Interviewer: How does a small helical binder grip a surface where greasy side chains sit among charges and exposed backbone? That is the problem posed by this KfrB domain-containing protein from Betaproteobacteria.

The target sequence is: MNENTFNEVASHTRLSAKQLEAAKLVLVDGKRPGEAAEIVGTIVQQVSRTTKKLLEVESELQAAGKLQSTQHHALEKAWDASYTLAVQQAREKCGEGCLVSVAEPNRQYVGEVVTKSDMHIVQSVGRDQLVIHETAKLERVPSLGAVIDVRYGQDMRRPAHVQEREKVNRRGSISR

The starting minibinder is: SEEEAKKLYKRLKRFEEKVDVEKYLSPKFLDLFDFAISALKDGAYGDNIIEFAKKIYNYLLENVGEDDPELAKLLQ

Computed backbone of the complex, before any changes:
């Protein structure tokens, strides 16, 4: 078990710092339970029970797809963080009354990009109406503040078509 | 770039052929993996798709490298 996985598994337990120190010496550092027990000042039976509990919790989390540090979940966690950040920032700009919807197949969305995160953009598509898009599903990622026209195909198997519209402003001028 | 996209497509296809990618990818990211491969194959790509495909490639390379370092070196 690597140190990052150990710390994540430990965070799902109510084990004491002393119990976790002893278990880390075994599961991360590869020491024998008897050695770990001596180092932290406890009995070997407690160390063995603690390491078994952590391995059981690791197995349960892995089977449920909930271990971030096992790299199976690193992308999922990054995606969730990106989603949460984009929505939070959009609601700060728009207010709590704004409805945030996910993009749907066979739909067209027109409006300004109000927030961007690592894997998402949020587009204002009407009064108090926001749509969140996955950037991986777009033909290209538009600039923050751009007015865009996004069109999804019937089954969303192809990148959505994205057209940026130049903001109509004074003659010959294109805003940032 | 087109060269970067072609190189990345080849690398992802080698992972698909040599590795049980379902072992490493959740259903959501397996769908996104397939989406990225299809987009790169069909030339329907921009920098965002290339960047996303690189994230999946690096993720797979790291995970396979923990299980089978020699296979990861071959797929690199």
């Amino acid at each position: 078990m690597n140190e990052n996985t150990f710390n994540e598994v430990a965070s799902h337990t109510r084990l004491s710092a002393k119990q976790l120190e002893a278990a880390k010496l075994v599961l991360v550092d590869g020491k024998r339970p008897g050695e770990a027990a001596e180092i932290v000042g406890t009995i070997v039976q407690q160390v063995s029970r603690t390491t078994k509990k952590l391995l059981e919790v690791e197995s349960e989390l892995q089977a449920a797809g909930k271990l971030q540090s096992t790299q199976h979940h690193a992308l999922e966690k990054a995606w969730d963080a990106s989603y949460t950040l984009a929505v939070q920032q959009a609601r700060e700009k728009c207010g709590e009354g704004c409805l945030v919807s996910v993009a749907e197949p066979n739909r067209q969305y027109v409006g300004e990009v109000v927030t961007k995160s690592d894997m998402h953009i949020v587009q204002s598509v009407g009064r108090d109406q926001l749509v969140i898009h996955e950037t991986a599903k777009l033909e290209r990622v538009p600039s923050l503040g751009a007015v865009i026209d996004v069109r999804y195909g019937q089954d969303m198997r192809r990148p959505a078509h994205v057209q940026e519209r130049e903001k109509v402003n004074r003659r010959g001028s294109i805003s940032r | 770039s087109e060269e970067e996209a072609k190189k990345l497509y080849k690398r992802l296809k080698r992972f698909e052929e040599k590795v049980d990618v379902e072992k490493y990818l959740s259903p959501k990211f397996l769908d996104l993996f397939d989406f990225a491969i299809s987009a790169l194959k069909d030339g329907a790509y921009g920098d965002n798709i290339i960047e996303f495909a690189k994230k999946i490639y690096n993720y797979l390379l790291e995970n396979v490298g923990e299980d089978d370092p020699e296979l990861a070196k071959l797929l690199q």

Designer: Every structure and binding effect here is computed from modelled interfaces, and none is measured.

Interviewer: The first design combines E22S and Y59E. Binder E22, in a loop, has no steady contact; Y59, in helix 3, lies against target Q71, H72 and L75 and hydrogen-bonds to the backbone of the first two. Should I prioritize the pair?

Designer: Yes, predicted binding rises sharply, and this becomes the parent sequence. S22 stays unengaged, while E59 hydrogen-bonds to the backbone of target A74 and L75. A carboxylate probably suits the exposed amides where that helix begins, though neither replacement is isolated.

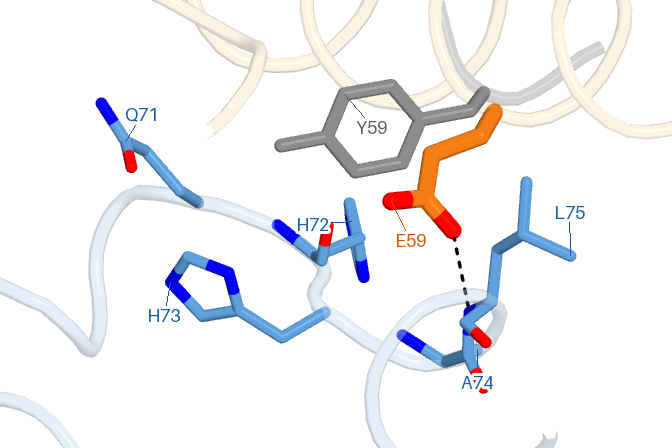
Y59E beside target Q71 to L75, with the old side chain gray, the new one orange and target residues blue. These views use one predicted model apiece and draw its polar contacts as dashes; the discussion ignores those that don't recur across predictions.

Interviewer: Binder K28, in helix 2, rests on target W79 and forms a salt bridge with D80. What happens with K28N?

Designer: Predicted binding gets much weaker. N28 finds no steady partner, which likely costs it in this parent sequence.

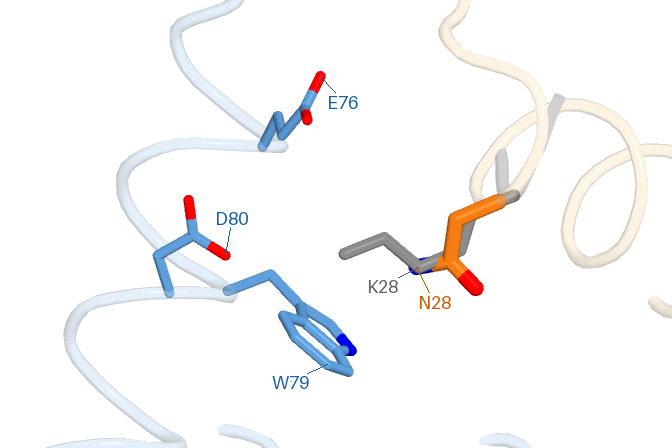
K28N with target E76, W79 and D80.

Interviewer: Binder E66, in helix 3, only grazes target H72. Does E66I gain or lose affinity?

Designer: Neither, as modelled. I66 makes no lasting contact, and there was apparently little to lose.

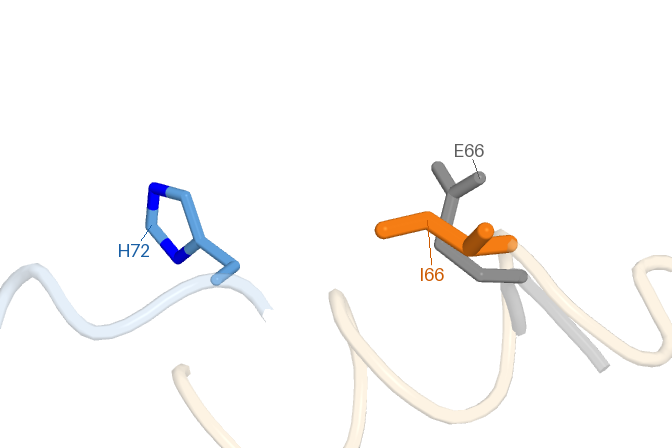
E66I near target H72.

Interviewer: Binder F29, in helix 2, touches target L75, E76 and W79. Does F29I outperform the parent sequence?

Designer: It is predicted to, and it carries forward. I29 keeps L75 and E76 but leaves W79, while binder S26 settles against E76. A smaller hydrophobe may let the surfaces fit more closely.

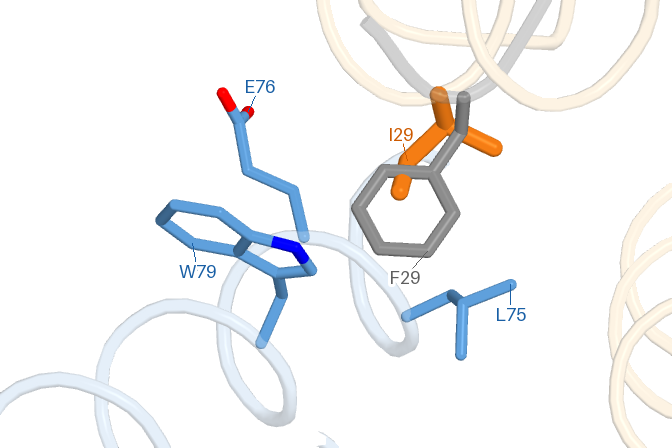
F29I with target L75, E76 and W79.

Interviewer: Should I prioritize I29A with I49N? Binder I29 meets target L75 and E76, and I49, in helix 3, meets P159.

Designer: There's no particular reason to; predicted binding holds level. A29 hardly reaches L75, while N49 hydrogen-bonds to the backbone of target A136 and L138. Those bonds may offset the lost packing.

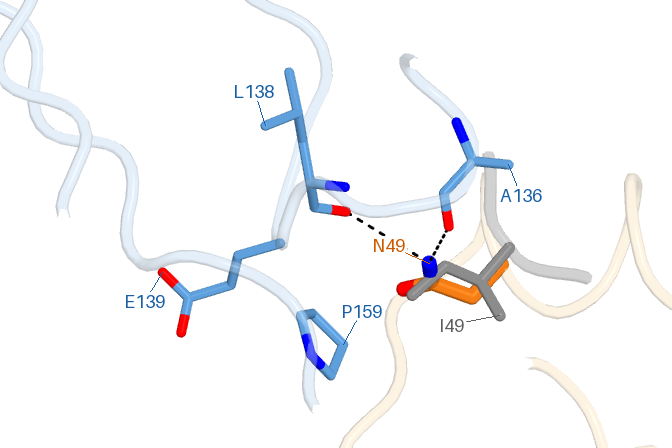
I49N with target A136, L138, E139 and P159.

Interviewer: What happens with K28H and A44D together? Binder K28 holds target W79 and D80, and A44, in a loop, touches P159.

Designer: Very little changes in the prediction. H28 stays on W79 and hydrogen-bonds to it and to target E134; D44 keeps P159 and pairs with R158. These contacts may compensate for losing the D80 bridge.

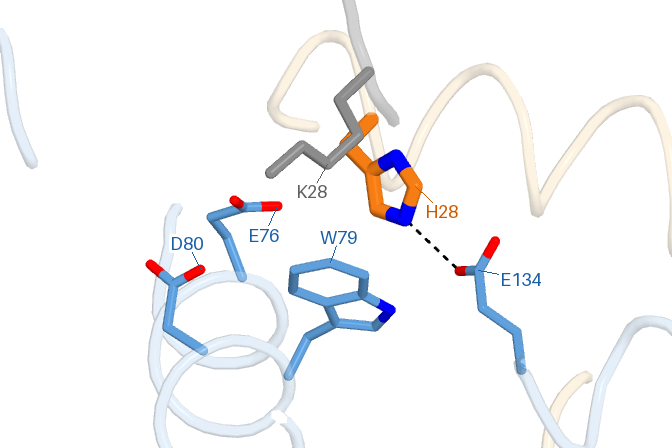
K28H with target E76, W79, D80 and E134.

Interviewer: Take K28N again, now alongside I29, with the lysine still on target W79 and D80. Is affinity gained or lost?

Designer: Neither, by prediction. This time N28 hydrogen-bonds to target E76 and lies against W79, which binder I29 also reaches. The cost of removing lysine seems to depend on whether its substitute finds partners.

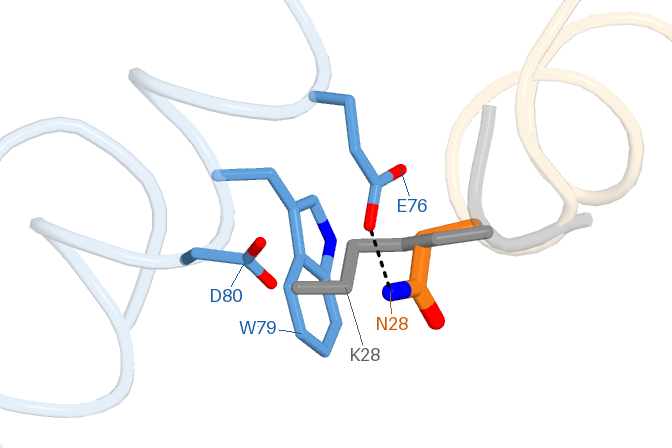
K28N with target E76, W79 and D80, the old binder laid onto the new pose.

Interviewer: Binder N63, in helix 3, touches target H72 and hydrogen-bonds to its backbone. Does N63H beat the parent sequence?

Designer: No, it is predicted to underperform. H63 keeps those contacts and adds another hydrogen bond to H72, so the contacts don't explain the decline.

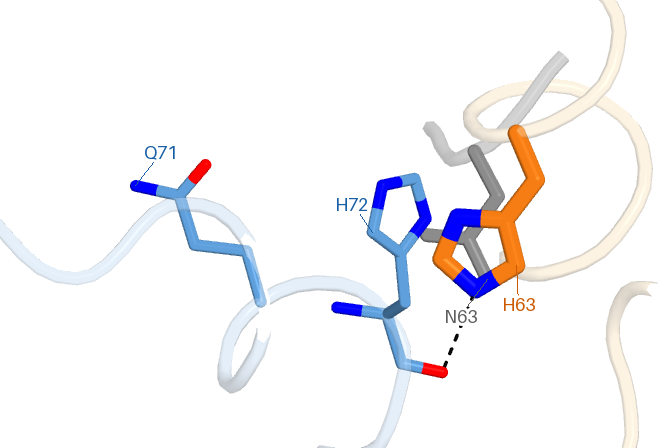
N63H with target Q71 and H72.

Interviewer: Binder S26, in a loop, sits against target E76 and hydrogen-bonds to it. Should I prioritize S26N?

Designer: No, predicted binding falls. N26 keeps the same contacts, but binder N48 loses target R140 and I49 loses P159. Perhaps the larger side chain nudges the whole binder.

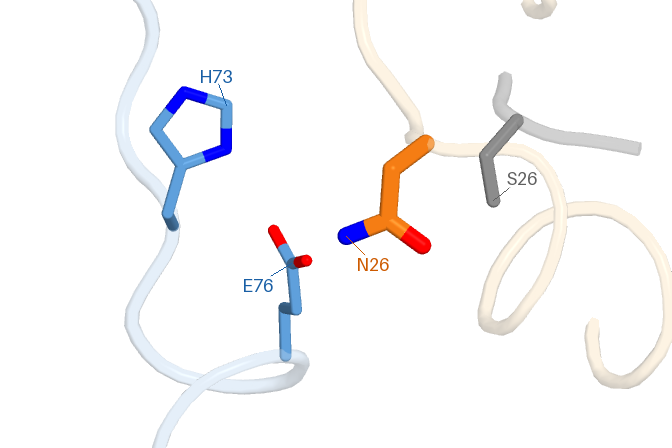
S26N with target H73 and E76.

Interviewer: Binder F52, in helix 3, leans on target A136. What happens with F52T?

Designer: Predicted binding is roughly unchanged. T52 still reaches A136, suggesting that the ring is dispensable.

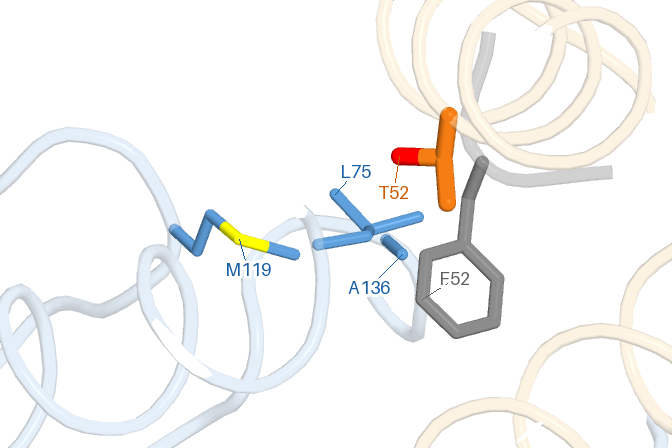
F52T with target L75, M119 and A136.

Interviewer: In the current parent sequence, binder E66 hydrogen-bonds to target H72. Does E66T gain or lose affinity?

Designer: The prediction shows neither. T66 has no steady contact, so that bond probably contributes little.

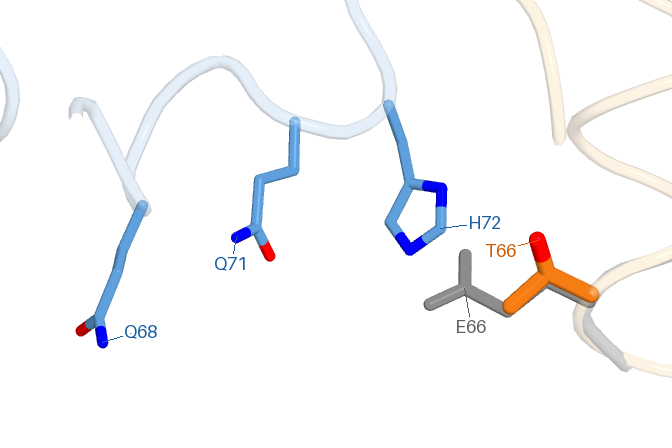
E66T with target Q68, Q71 and H72.

Interviewer: Binder E59 touches target L75 and bonds to the backbone there and at A74. Does E59R outperform the parent sequence?

Designer: No, predicted binding is far weaker. No reliable pose emerges, so its contacts are unknown. Plausibly, a positive hydrogen-bond donor is a poor match for backbone amides at the start of a helix.

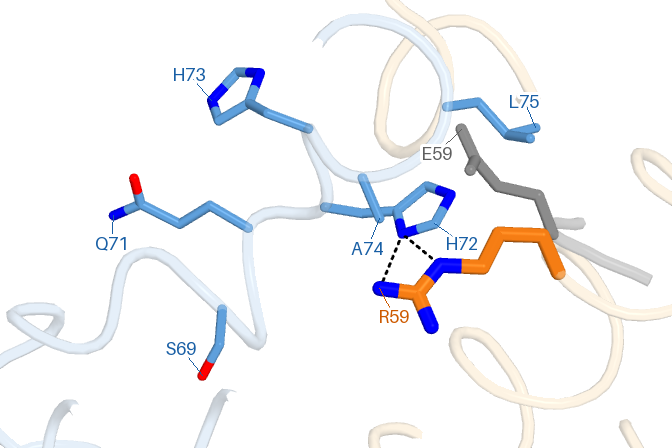
E59R with target S69 and Q71 to L75.

Interviewer: Should I prioritize E59F, replacing that same backbone-bonded glutamate?

Designer: No, predicted binding falls steeply. F59 lies against target Q71 and L75 without the hydrogen bonds, and binder N63 and E66 lose theirs to H72. Packing alone apparently cannot replace the carboxylate.

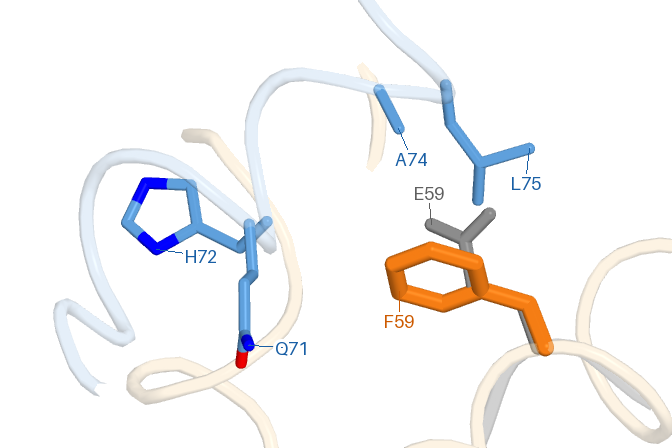
E59F with target Q71, H72, A74 and L75, the old binder laid onto the new pose.

Interviewer: Binder A39, in helix 2, and A44 both touch target P159. What happens with A39W plus A44E?

Designer: Binding is expected to weaken. W39 stays on P159, while E44 exchanges it for a salt bridge with target R158. Crowding or lost proline contact could be responsible, but the two replacements can't be separated.

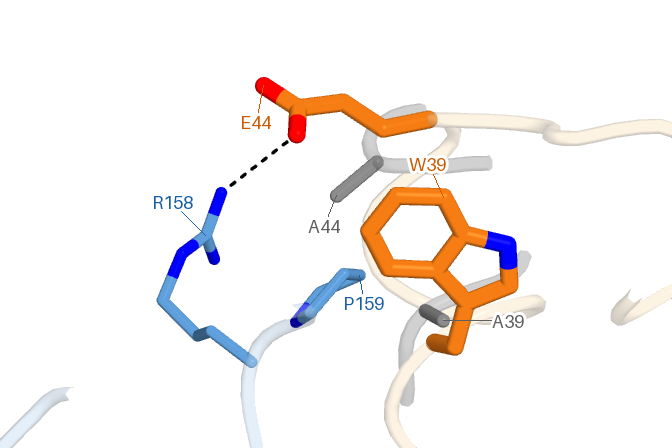
A39W and A44E with target R158 and P159.

Interviewer: Binder F35, in helix 2, lies across target K137 and M156 through P159. Does F35M gain or lose affinity?

Designer: It loses predicted affinity. M35 keeps those neighbors except M156. A flat, rigid ring probably covers this loop better than a flexible chain.

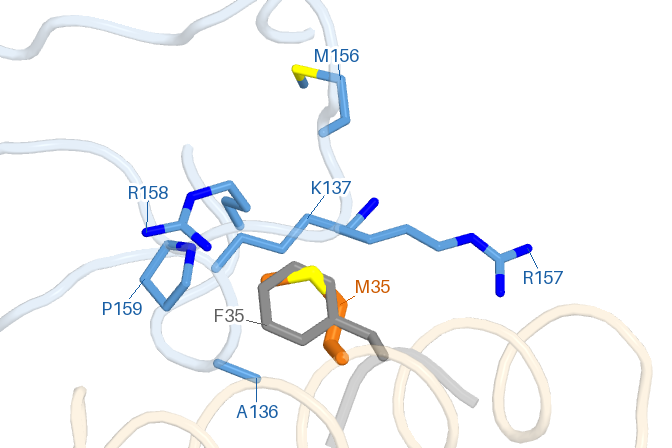
F35M with target A136, K137 and M156 to P159.

Interviewer: Binder A44 touches just target P159. Does A44Y outperform the parent sequence?

Designer: Yes, in the prediction, and it becomes the new parent sequence. Y44 keeps P159 and extends to target E139. Aromatic rings often sit well on proline, and the wider coverage likely helps.

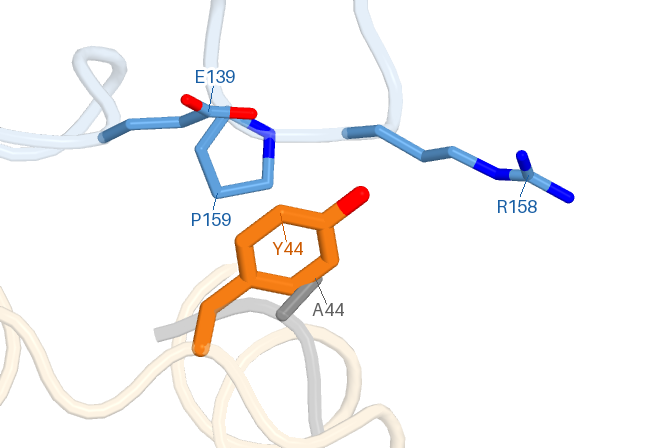
A44Y with target E139, R158 and P159.

Interviewer: Binder F52 still rests on target A136. Should I prioritize F52Q?

Designer: Not especially; predicted binding stays about the same. Q52 also reaches A136, again suggesting a tolerant position.

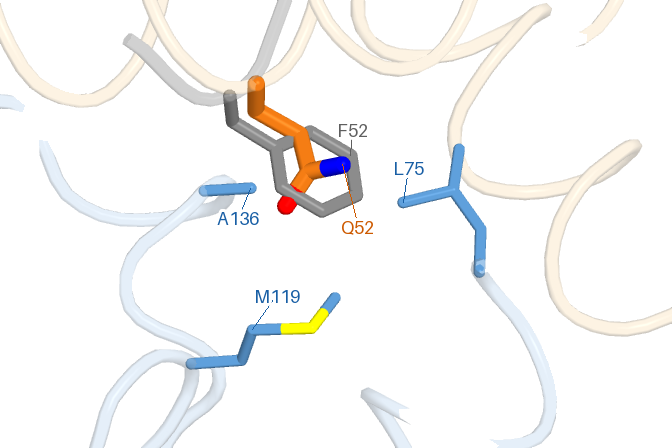
F52Q with target L75, M119 and A136.

Interviewer: Which design comes out best overall?

Designer: The one carrying E22S, F29I, A44Y and Y59E, with a confidently modelled interface and far better predicted binding than the start.

Its sequence is: SEEEAKKLYKRLKRFEEKVDVSKYLSPKILDLFDFAISALKDGYYGDNIIEFAKKIYNELLENVGEDDPELAKLLQ

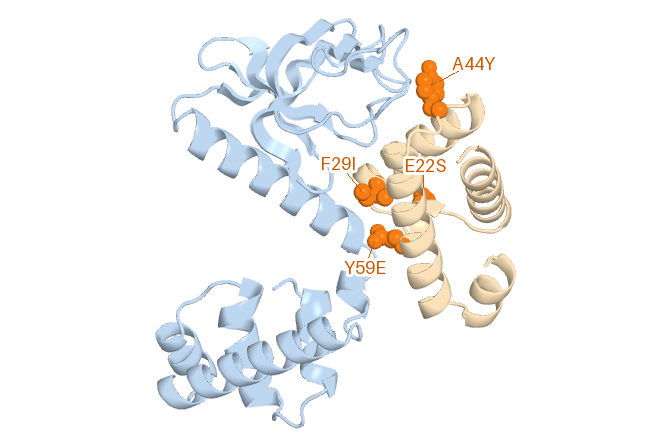
The final complex, with the target pale blue, the binder pale orange and side chains that differ from the start as orange spheres.

Interviewer: What does this target want from a binder?

Designer: Around the target's L75, the predictions favor glutamate at binder position 59 to accept backbone hydrogen bonds, isoleucine over phenylalanine at 29, serine at 26 and asparagine at 63. Position 28 seems to need a side chain that stays engaged with target W79 and a nearby acid.

Around the target's P159, they favor aromatic coverage from binder F35 and Y44. Binder N48 also bonds to the backbone of target T135 and L138, though no replacement tests it. Binder positions 52 and 66 look permissive.

The predictions argue most strongly against arginine or phenylalanine at 59, and also against S26N, F35M, N63H and the A39W plus A44E pair. Neither design that adds a salt bridge from position 44 to target R158 improves predicted binding, so an extra charge pair is not by itself a reason to choose a design.